Researcher: The target is the ribonuclease P protein component from Geobacillus sp.

Target sequence: MKKKYRIKKNKEFQEVFQRGTSMANRQFVIYMLDRPEQPYFRIGLSVSKKLGKAVVRNRIKRYIRQVFLEMKDDIMPQKDYVIIARLPVAEMTYFEVKKSLLHVLRKAGALKRDIK

Starting antibody Fv, numbered sequentially along each chain: VH: QVQLVESGGGVVRPGRSLRLSCAASGFTFSNYSMNWVRQAPGKGLEWVAYIKSPGDLKYYRDSVKGRFTISRDDSKNTLYLQMNSLRTEDTAVYYCARQDLDLDSDKNPFHYMAVWGLGTTVTVSS VL: DIVMTQSPLSLSVTPGEPASISCRSSQSLVDSFGLNLVDWYLQKPGHSPQLLIYLNSNRFSGVPDRFSGSGSGTEYTLKISRVEAEDVGVYYCMQSLQYPYTFGQGTKLEIK

The predicted pose of the binder on its target:
Amino acid sequence: MKKKYRIKKNKEFQEVFQRGTSMANRQFVIYMLDRPEQPYFRIGLSVSKKLGKAVVRNRIKRYIRQVFLEMKDDIMPQKDYVIIARLPVAEMTYFEVKKSLLHVLRKAGALKRDIK
Amino acid sequence: QVQLVESGGGVVRPGRSLRLSCAASGFTFSNYSMNWVRQAPGKGLEWVAYIKSPGDLKYYRDSVKGRFTISRDDSKNTLYLQMNSLRTEDTAVYYCARQDLDLDSDKNPFHYMAVWGLGTTVTVSS
Amino acid sequence: DIVMTQSPLSLSVTPGEPASISCRSSQSLVDSFGLNLVDWYLQKPGHSPQLLIYLNSNRFSGVPDRFSGSGSGTEYTLKISRVEAEDVGVYYCMQSLQYPYTFGQGTKLEIK
């Protein structure tokens, strides 16, 4: 996933958490902040040490990034998303992560209407 | 200098209304959620209400729901508490407190209240 | 509402001696990320509350290292390793796991 699609600075994460809206399911919490001047979306990831060792956490991060990459054209642009992985995610396969992320994104109104 | 200054307290009879203000300076007010916390004479601290920036999420303690309204005007850097149908039990010093958000090394958010105003006194008596 | 119960409610300490204040919650204060959502405040006489400890064990900026917090679940403790005259006031624990936020009753610390 290209660097332009990633939130990196702590201040930017803080802004999304402080001013954004949120939606959750059992596996994820997403925070969303409108960025009207940004023609694309960005993502930031929060994966706690409680989910496991570095190998597990890096796998979870890769899964989340891959979902957003695969669904790039289906996810609403002009937003910053911060995705928080909850404890059940530590035991999930890629397909389970994708299914759960799409579920919470749909609940949040973050998917374009015409996705399959 | 980060500062919060409350005003609008006074002495009123039960059933009347007051509007408290909290003037913020020295920081970007619109980036912060805000709280009201009160303290009855000789008693402990009691949280009253919360408002998120830009004001689309509010929470209240049960004893003030329907009577108190928290609001904010980010263009004026001001937090408000409209207090209607005041009761003697509402007698207290009222503090505004800024809700700070910080991140741990995993980007998990957490909150604390490190910036408090000086307080304004509300007395409700007949 | 989550009930926070402090013990003792009053404490008289000789300068230089340790002090310990406990706080018990009516339910676990551990959030879904494993954080203990307990903060400690000191209110000095005639002043607004000031933050001492956030997230159970983190000292806020400028707080002396003689203050420490510990605990987990439903049991939390604030310790002062060597009490000084400036530590006089009322100490409060507070939970921020869920609204309404709730405080303990307060512990008044005095110097003998």
């Amino acid at each position: 996933m290209k660097k332009k699609y990633r939130i990196k600075k702590n201040k930017e994460f803080q802004e999304v958490f402080q001013r954004g809206t949120s939606m959750a399911n059992r596996q994820f919490v997403i925070y969303m902040l409108d960025r009207p001047e940004q023609p694309y979306f960005r993502i930031g990831l929060s994966v706690s040490k409680k989910l496991g060792k570095a190998v597990v956490r890096n796998r979870i991060k890769r899964y989340i990034r891959q979902v957003f990459l695969e669904m790039k054209d289906d996810i609403m642009p002009q937003k910053d998303y911060v995705i928080i992985a909850r404890l059940p995610v530590a035991e999930m396969t890629y397909f389970e992560v994708k299914k759960s992320l799409l579920h919470v994104l749909r609940k949040a109104g973050a998917l374009k209407r015409d996705i399959k | 200098q980060v500062q919060l200054v409350e005003s609008g307290g006074g002495v009123v009879r039960p059933g009347r209304s007051l509007r408290l203000s909290c003037a913020a300076s020295g920081f970007t007010f619109s980036n912060y959620s805000m709280n009201w916390v009160r303290q009855a004479p000789g008693k402990g601290l009691e949280w009253v209400a919360y408002i998120k920036s830009p004001g689309d999420l509010k929470y209240y303690r049960d004893s003030v729901k329907g009577r108190f309204t928290i609001s904010r005007d980010d263009s004026k850097n001001t937090l408000y508490l409209q207090m209607n149908s005041l009761r003697t039990e509402d007698t207290a010093v009222y503090y505004c407190a800024r809700q700070d958000l910080d991140l741990d090394s995993d980007k998990n958010p957490f909150h604390y209240m490190a910036v408090w105003g000086l307080g304004t006194t509300v007395t409700v008596s007949s | 509402d989550i009930v926070m119960t402090q013990s003792p409610l009053s404490l008289s300490v000789t300068p230089g001696e340790p002090a310990s204040i406990s706080c018990r919650s009516s339910q676990s204060l551990v959030d879904s990320f494993g954080l203990n959502l307990v903060d400690w405040y000191l209110q000095k006489p005639g002043h607004s509350p000031q933050l001492l400890i956030y997230l159970n064990s983190n000292r806020f900026s400028g707080v002396p290292d003689r203050f420490s917090g510990s605990g987990s679940g439903t049991e939390y403790t604030l310790k002062i390793s060597r009490v000084e005259a400036e530590d006089v006031g009322v100490y409060y624990c507070m939970q921020s796991l869920q609204y309404p936020y709730t405080f303990g009753q307060g512990t008044k610390l005095e110097i003998k």

Modeller: All structures and binding changes here are computed predictions, not measurements.

Researcher: The first variant is heavy D102G/D106A, in CDR-H3. Heavy D102 grazes target Q14, while heavy D106 contacts target S46 through K49, forming a salt bridge with that lysine. Would this hurt the binder's grip?

Modeller: Yes, it is predicted to weaken binding, so the starting design stays. The alanine keeps a backbone bond to target S46 but loses K49. A smaller side chain and a flexible glycine may loosen the loop, though their effects can't be separated.

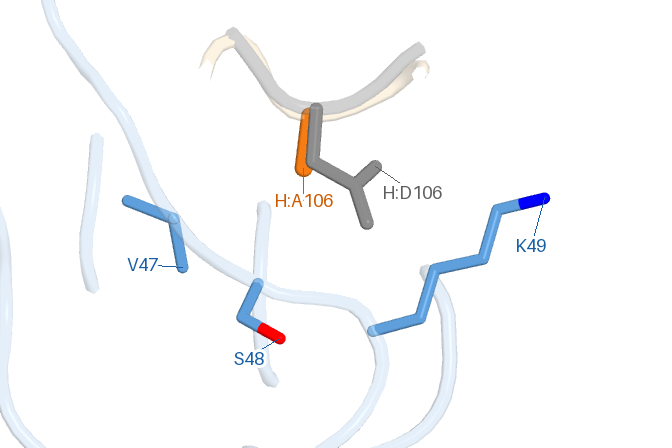
Heavy D106A near target V47, S48 and K49, with the old side chain gray, the new one orange and target residues blue. In every panel, a dashed line is a polar contact in that particular model; only those that persist from model to model count as bonds in the text.

Researcher: Heavy Y32, in CDR-H1, only brushes target Q18, and heavy D106 lies along target S46 to K49. Does heavy Y32F/D106G hurt or help?

Modeller: It hurts predicted binding badly and is dropped. The variant can't be placed reliably on the target, so there are no contacts to interpret. Glycine might make CDR-H3 too mobile, but losing the tyrosine hydroxyl could also matter.

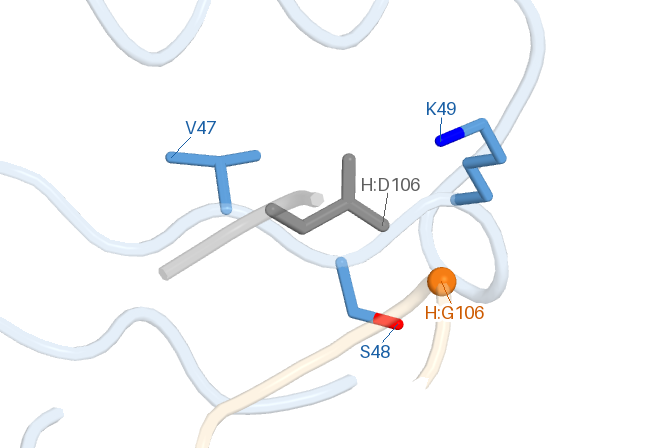
Heavy D106G, laid onto the earlier design's pose, near target V47, S48 and K49.

Researcher: Heavy S105, in CDR-H3, hydrogen-bonds to target K49. Which way does binding move with heavy S105Q?

Modeller: Neither way appreciably, in the prediction, so serine stays. Glutamine only skims the lysine, which suggests that this hydrogen bond contributes little.

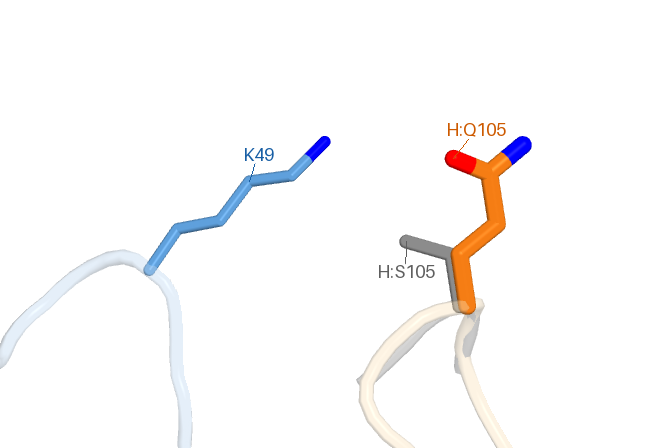
Heavy S105Q beside target K49.

Researcher: Light L35, in CDR-L1, has no consistent contact with the target. Would light L35Y help or hurt the interaction?

Modeller: It is predicted to help, and this becomes the running best. The tyrosine has no consistent target contact either, so direct contacts don't explain the gain.

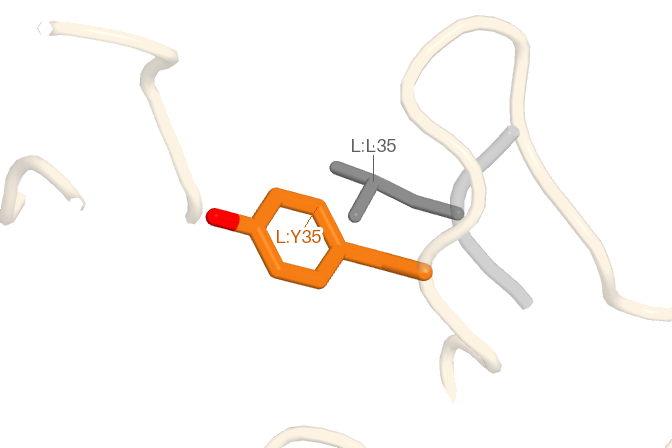
Light L35Y, with no target residue close enough to draw.

Researcher: Heavy K52, in CDR-H2, hydrogen-bonds to the backbone of target F17, Q18 and G20. Heavy K107, in CDR-H3, bonds to target N10 and S46 and rests against F13. Is binding better after heavy K52R/K107F, or not?

Modeller: No, it is predicted to be worse, and the pair is set aside. The arginine bonds to target Q18 and G20 but misses F17. The phenylalanine keeps target F13 and the backbone bond to S46 but loses N10. This variant alone can't show which substitution is responsible.

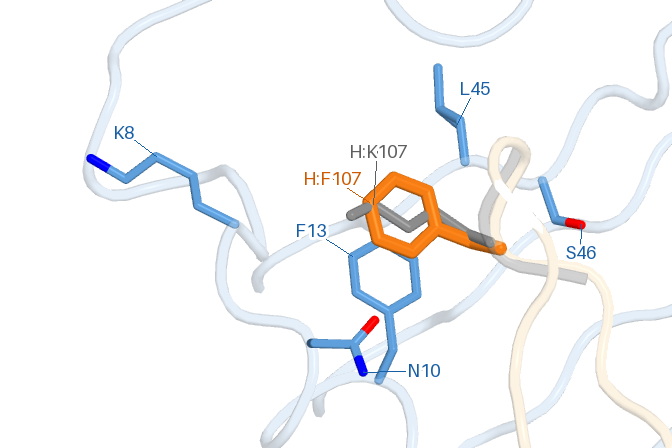
Heavy K107F among target N10, F13 and S46.

Researcher: Heavy D106 now leans on target S48 and holds K49 through a salt bridge and a hydrogen bond. Would heavy D106N hurt the grip?

Modeller: No, binding is expected to hold steady, and the running best is unchanged. Asparagine gives up those contacts and forms a backbone bond with target V47, while light S32 and Y35 gain contact with target R86 and S48 respectively. The salt bridge seems dispensable, perhaps because other contacts compensate.

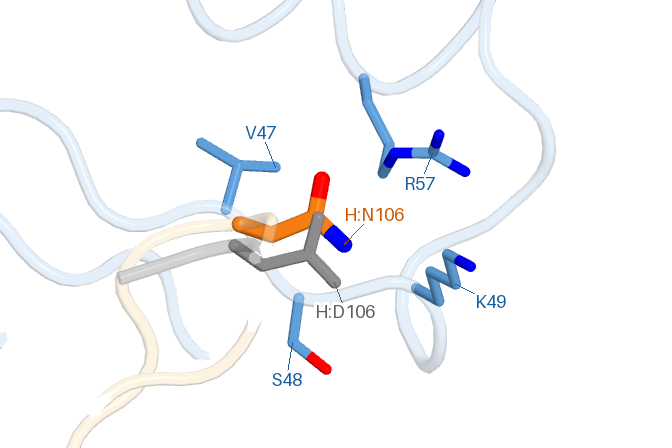
Heavy D106N near target V47, S48, K49 and R57.

Researcher: Take heavy K107F alone, replacing the lysine that touches target N10, F13 and S46. Does it hurt or help?

Modeller: It helps predicted binding and joins light L35Y in the running best. The bond to target N10 goes, but the backbone bond to S46 remains and the ring sits against F13, plausibly a better partner for an aromatic than for a charged side chain. Heavy S53 and P54 also gain contacts with target Q18 and R19, while a few others slip. The contrast points to heavy K52R as the liability in the earlier pair.

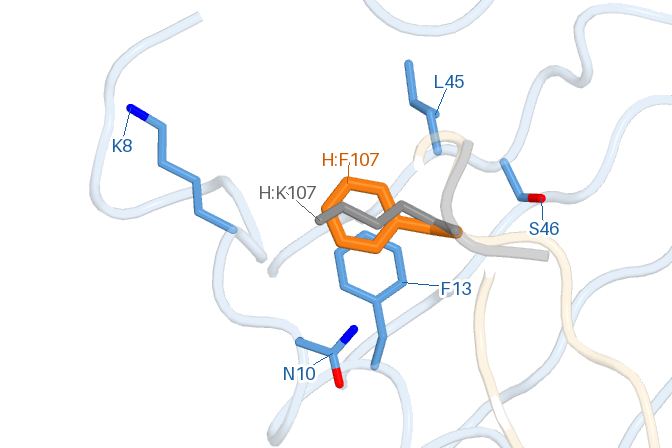
Heavy K107F with target N10, F13, L45 and S46.

Researcher: In CDR-H3, heavy N108 bonds through its backbone to target S46, and heavy H111 makes no lasting contact. In which direction does heavy N108F/H111Y take binding?

Modeller: Upward in the prediction, so both are carried forward. Heavy F108 keeps the backbone bond and adds packing against target S48 and I84, while heavy Y111 lightly touches target F17 and Y31. Covering the hydrophobic isoleucine may contribute, but neither substitution can take the credit alone.

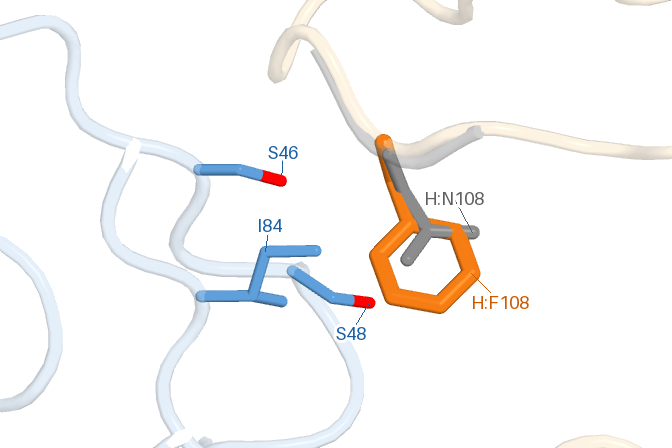
Heavy N108F beside target S46, S48 and I84.

Researcher: Heavy S105 hydrogen-bonds to target K49, and heavy P109, also in CDR-H3, nestles against target F17 and I84. Would heavy S105E/P109A help or hurt?

Modeller: It is predicted to hurt a great deal, and is not kept. The glutamate forms a salt bridge with target K49, but heavy D106 loses its own. The alanine still meets target F17 but no longer I84. Removing proline may cost both packing and loop rigidity, although the pair leaves that uncertain.

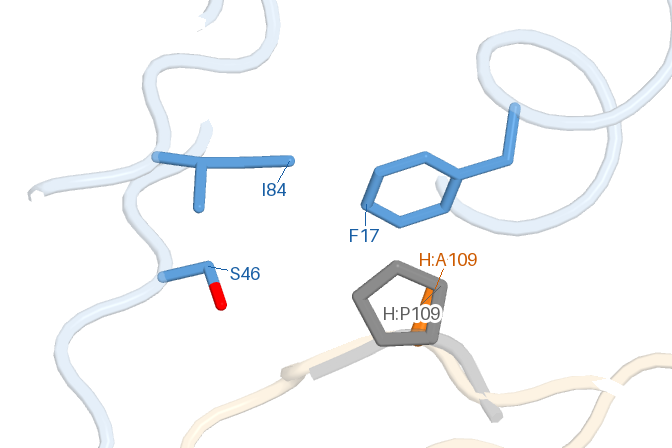
Heavy P109A near target F17, S46 and I84.

Researcher: Heavy F107K/P109A restores lysine where the ring meets target F13, and replaces the proline lying against target F17 and I84. Is binding better, or not?

Modeller: Not better: it is predicted to be far worse, so the running best stands. No reliable binding arrangement emerges, leaving the contacts unknown. The variant undoes an earlier gain and shares heavy P109A with the previous one, so both changes may contribute.

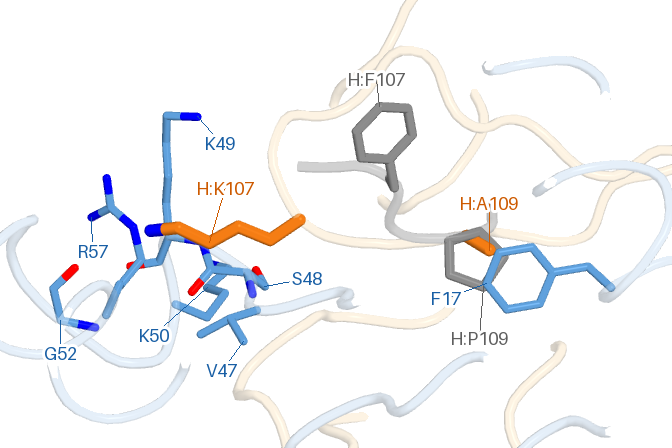
Heavy F107K/P109A, laid onto the earlier design's pose, near target F17, V47, S48 and K49.

Researcher: Would heavy S105E by itself, replacing the serine bonded to target K49, hurt the grip?

Modeller: No, modelled binding holds steady, and serine is retained. The glutamate again forms a salt bridge with target K49, perhaps gaining no more than it pays to shed water. This implicates heavy P109A in the large loss when the two are combined.

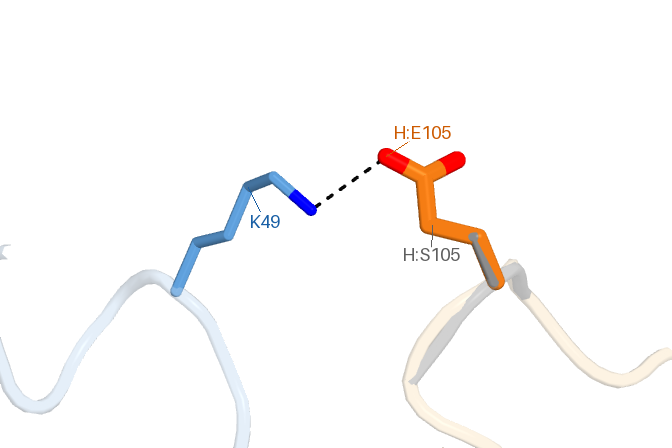
Heavy S105E beside target K49.

Researcher: Heavy L103, in CDR-H3, lies against F13, Q14 and F17 on a target helix. Does heavy L103I hurt or help?

Modeller: Neither, by the prediction, so leucine stays. Isoleucine reaches the same residues, suggesting that this patch accepts either branching pattern in a hydrophobic side chain of that size.

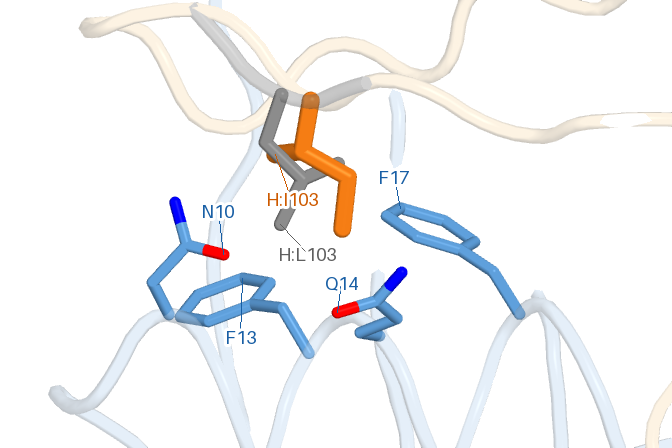
Heavy L103I among target N10, F13, Q14 and F17.

Researcher: Heavy S53, in CDR-H2, just grazes target Q18 and R19. Heavy L101, in CDR-H3, presses against target Q14, F17 and Q18. Which way does binding go with heavy S53A/L101I?

Modeller: Upward: predicted binding improves, and both enter the running best. Each new residue touches the same partners as the old one, so the contacts offer no clear explanation. A subtly better fit is possible at either position.

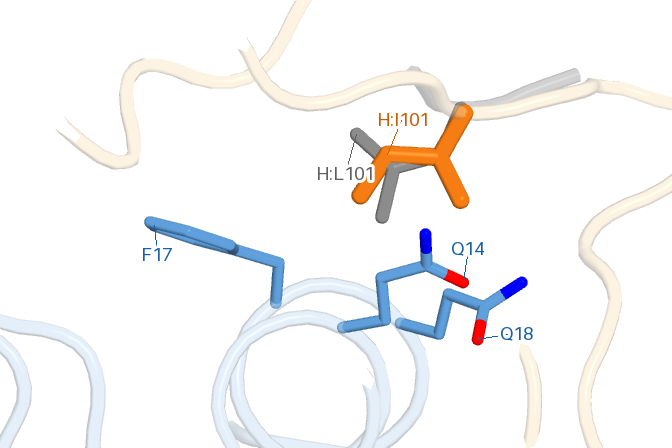
Heavy L101I beside target Q14, F17 and Q18.

Researcher: Heavy I101 sits against target Q14, F17 and Q18. Light S32, in CDR-L1, hydrogen-bonds to target R86 and the backbone of L87. Would heavy I101T/light S32D help or hurt?

Modeller: Hurt, and severely, in the prediction, so neither is kept. Threonine makes a backbone bond to target Q14 but loses the packing on F17. Aspartate gains a salt bridge with target R86 but loses the bond to L87. Heavy N31 and light F33 and Y35 also shed contacts. Poorer hydrophobic cover of the helix is a plausible cause, though the light substitution may share the blame.

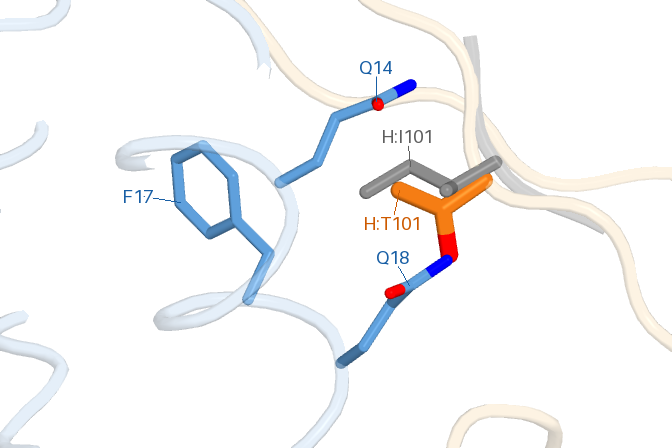
Heavy I101T beside target Q14, F17 and Q18.

Researcher: Heavy I101S changes only that isoleucine on target Q14, F17 and Q18. Is binding better afterward, or not?

Modeller: No, it is computed to be far worse, and isoleucine stays. Serine scarcely reaches target Q14 and Q18 and misses F17, while heavy S30 and N31 lose their backbone bonds to target R19 and Q18. Together with the threonine result, this suggests that a bulky hydrophobic residue here seats the neighbouring loop as well as its own.

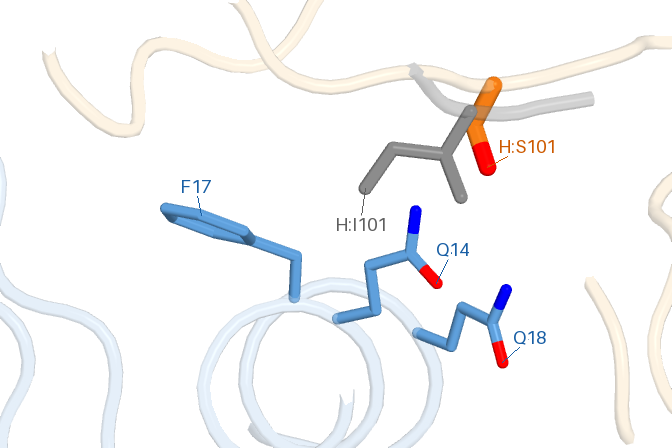
Heavy I101S beside target Q14, F17 and Q18.

Researcher: Which design is best overall?

Modeller: The one carrying heavy S53A/L101I/K107F/N108F/H111Y and light L35Y. It is predicted to bind far better than the start, with a confidently modelled interface.

Final sequence: VH: QVQLVESGGGVVRPGRSLRLSCAASGFTFSNYSMNWVRQAPGKGLEWVAYIKAPGDLKYYRDSVKGRFTISRDDSKNTLYLQMNSLRTEDTAVYYCARQDIDLDSDFFPFYYMAVWGLGTTVTVSS VL: DIVMTQSPLSLSVTPGEPASISCRSSQSLVDSFGYNLVDWYLQKPGHSPQLLIYLNSNRFSGVPDRFSGSGSGTEYTLKISRVEAEDVGVYYCMQSLQYPYTFGQGTKLEIK

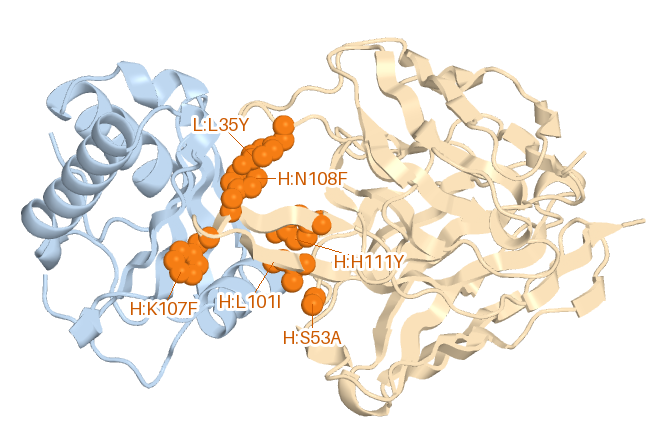
The final complex, with the target pale blue, the binder pale orange and side chains that differ from the start as orange spheres.

Researcher: What does this target want from a binder?

Modeller: The predictions favor a hydrophobic CDR-H3 covering target F13, F17 and I84. That means isoleucine or a similar side chain at heavy 101, leucine or isoleucine at heavy 103, phenylalanine at heavy 107 and proline at heavy 109. Aromatics at heavy 108 and 111 are favored as a pair, as is heavy A53 with I101.

Around that core, the backbones of heavy F107 and F108 bond to target S46, and heavy S30, N31 and K52 hold the stretch from target Q18 to G20. Light S32 and F33 meet the region around target R86, and light Y35 ends up against target S48 and K50.

The predictions show no clear reward for salt bridges to target K49, where heavy 105 and 106 accept neutral polar side chains. They argue against small polar residues at heavy 101 and, by inference from paired variants, against alanine at heavy 109, arginine at heavy 52 and, less certainly, alanine or glycine at heavy 106.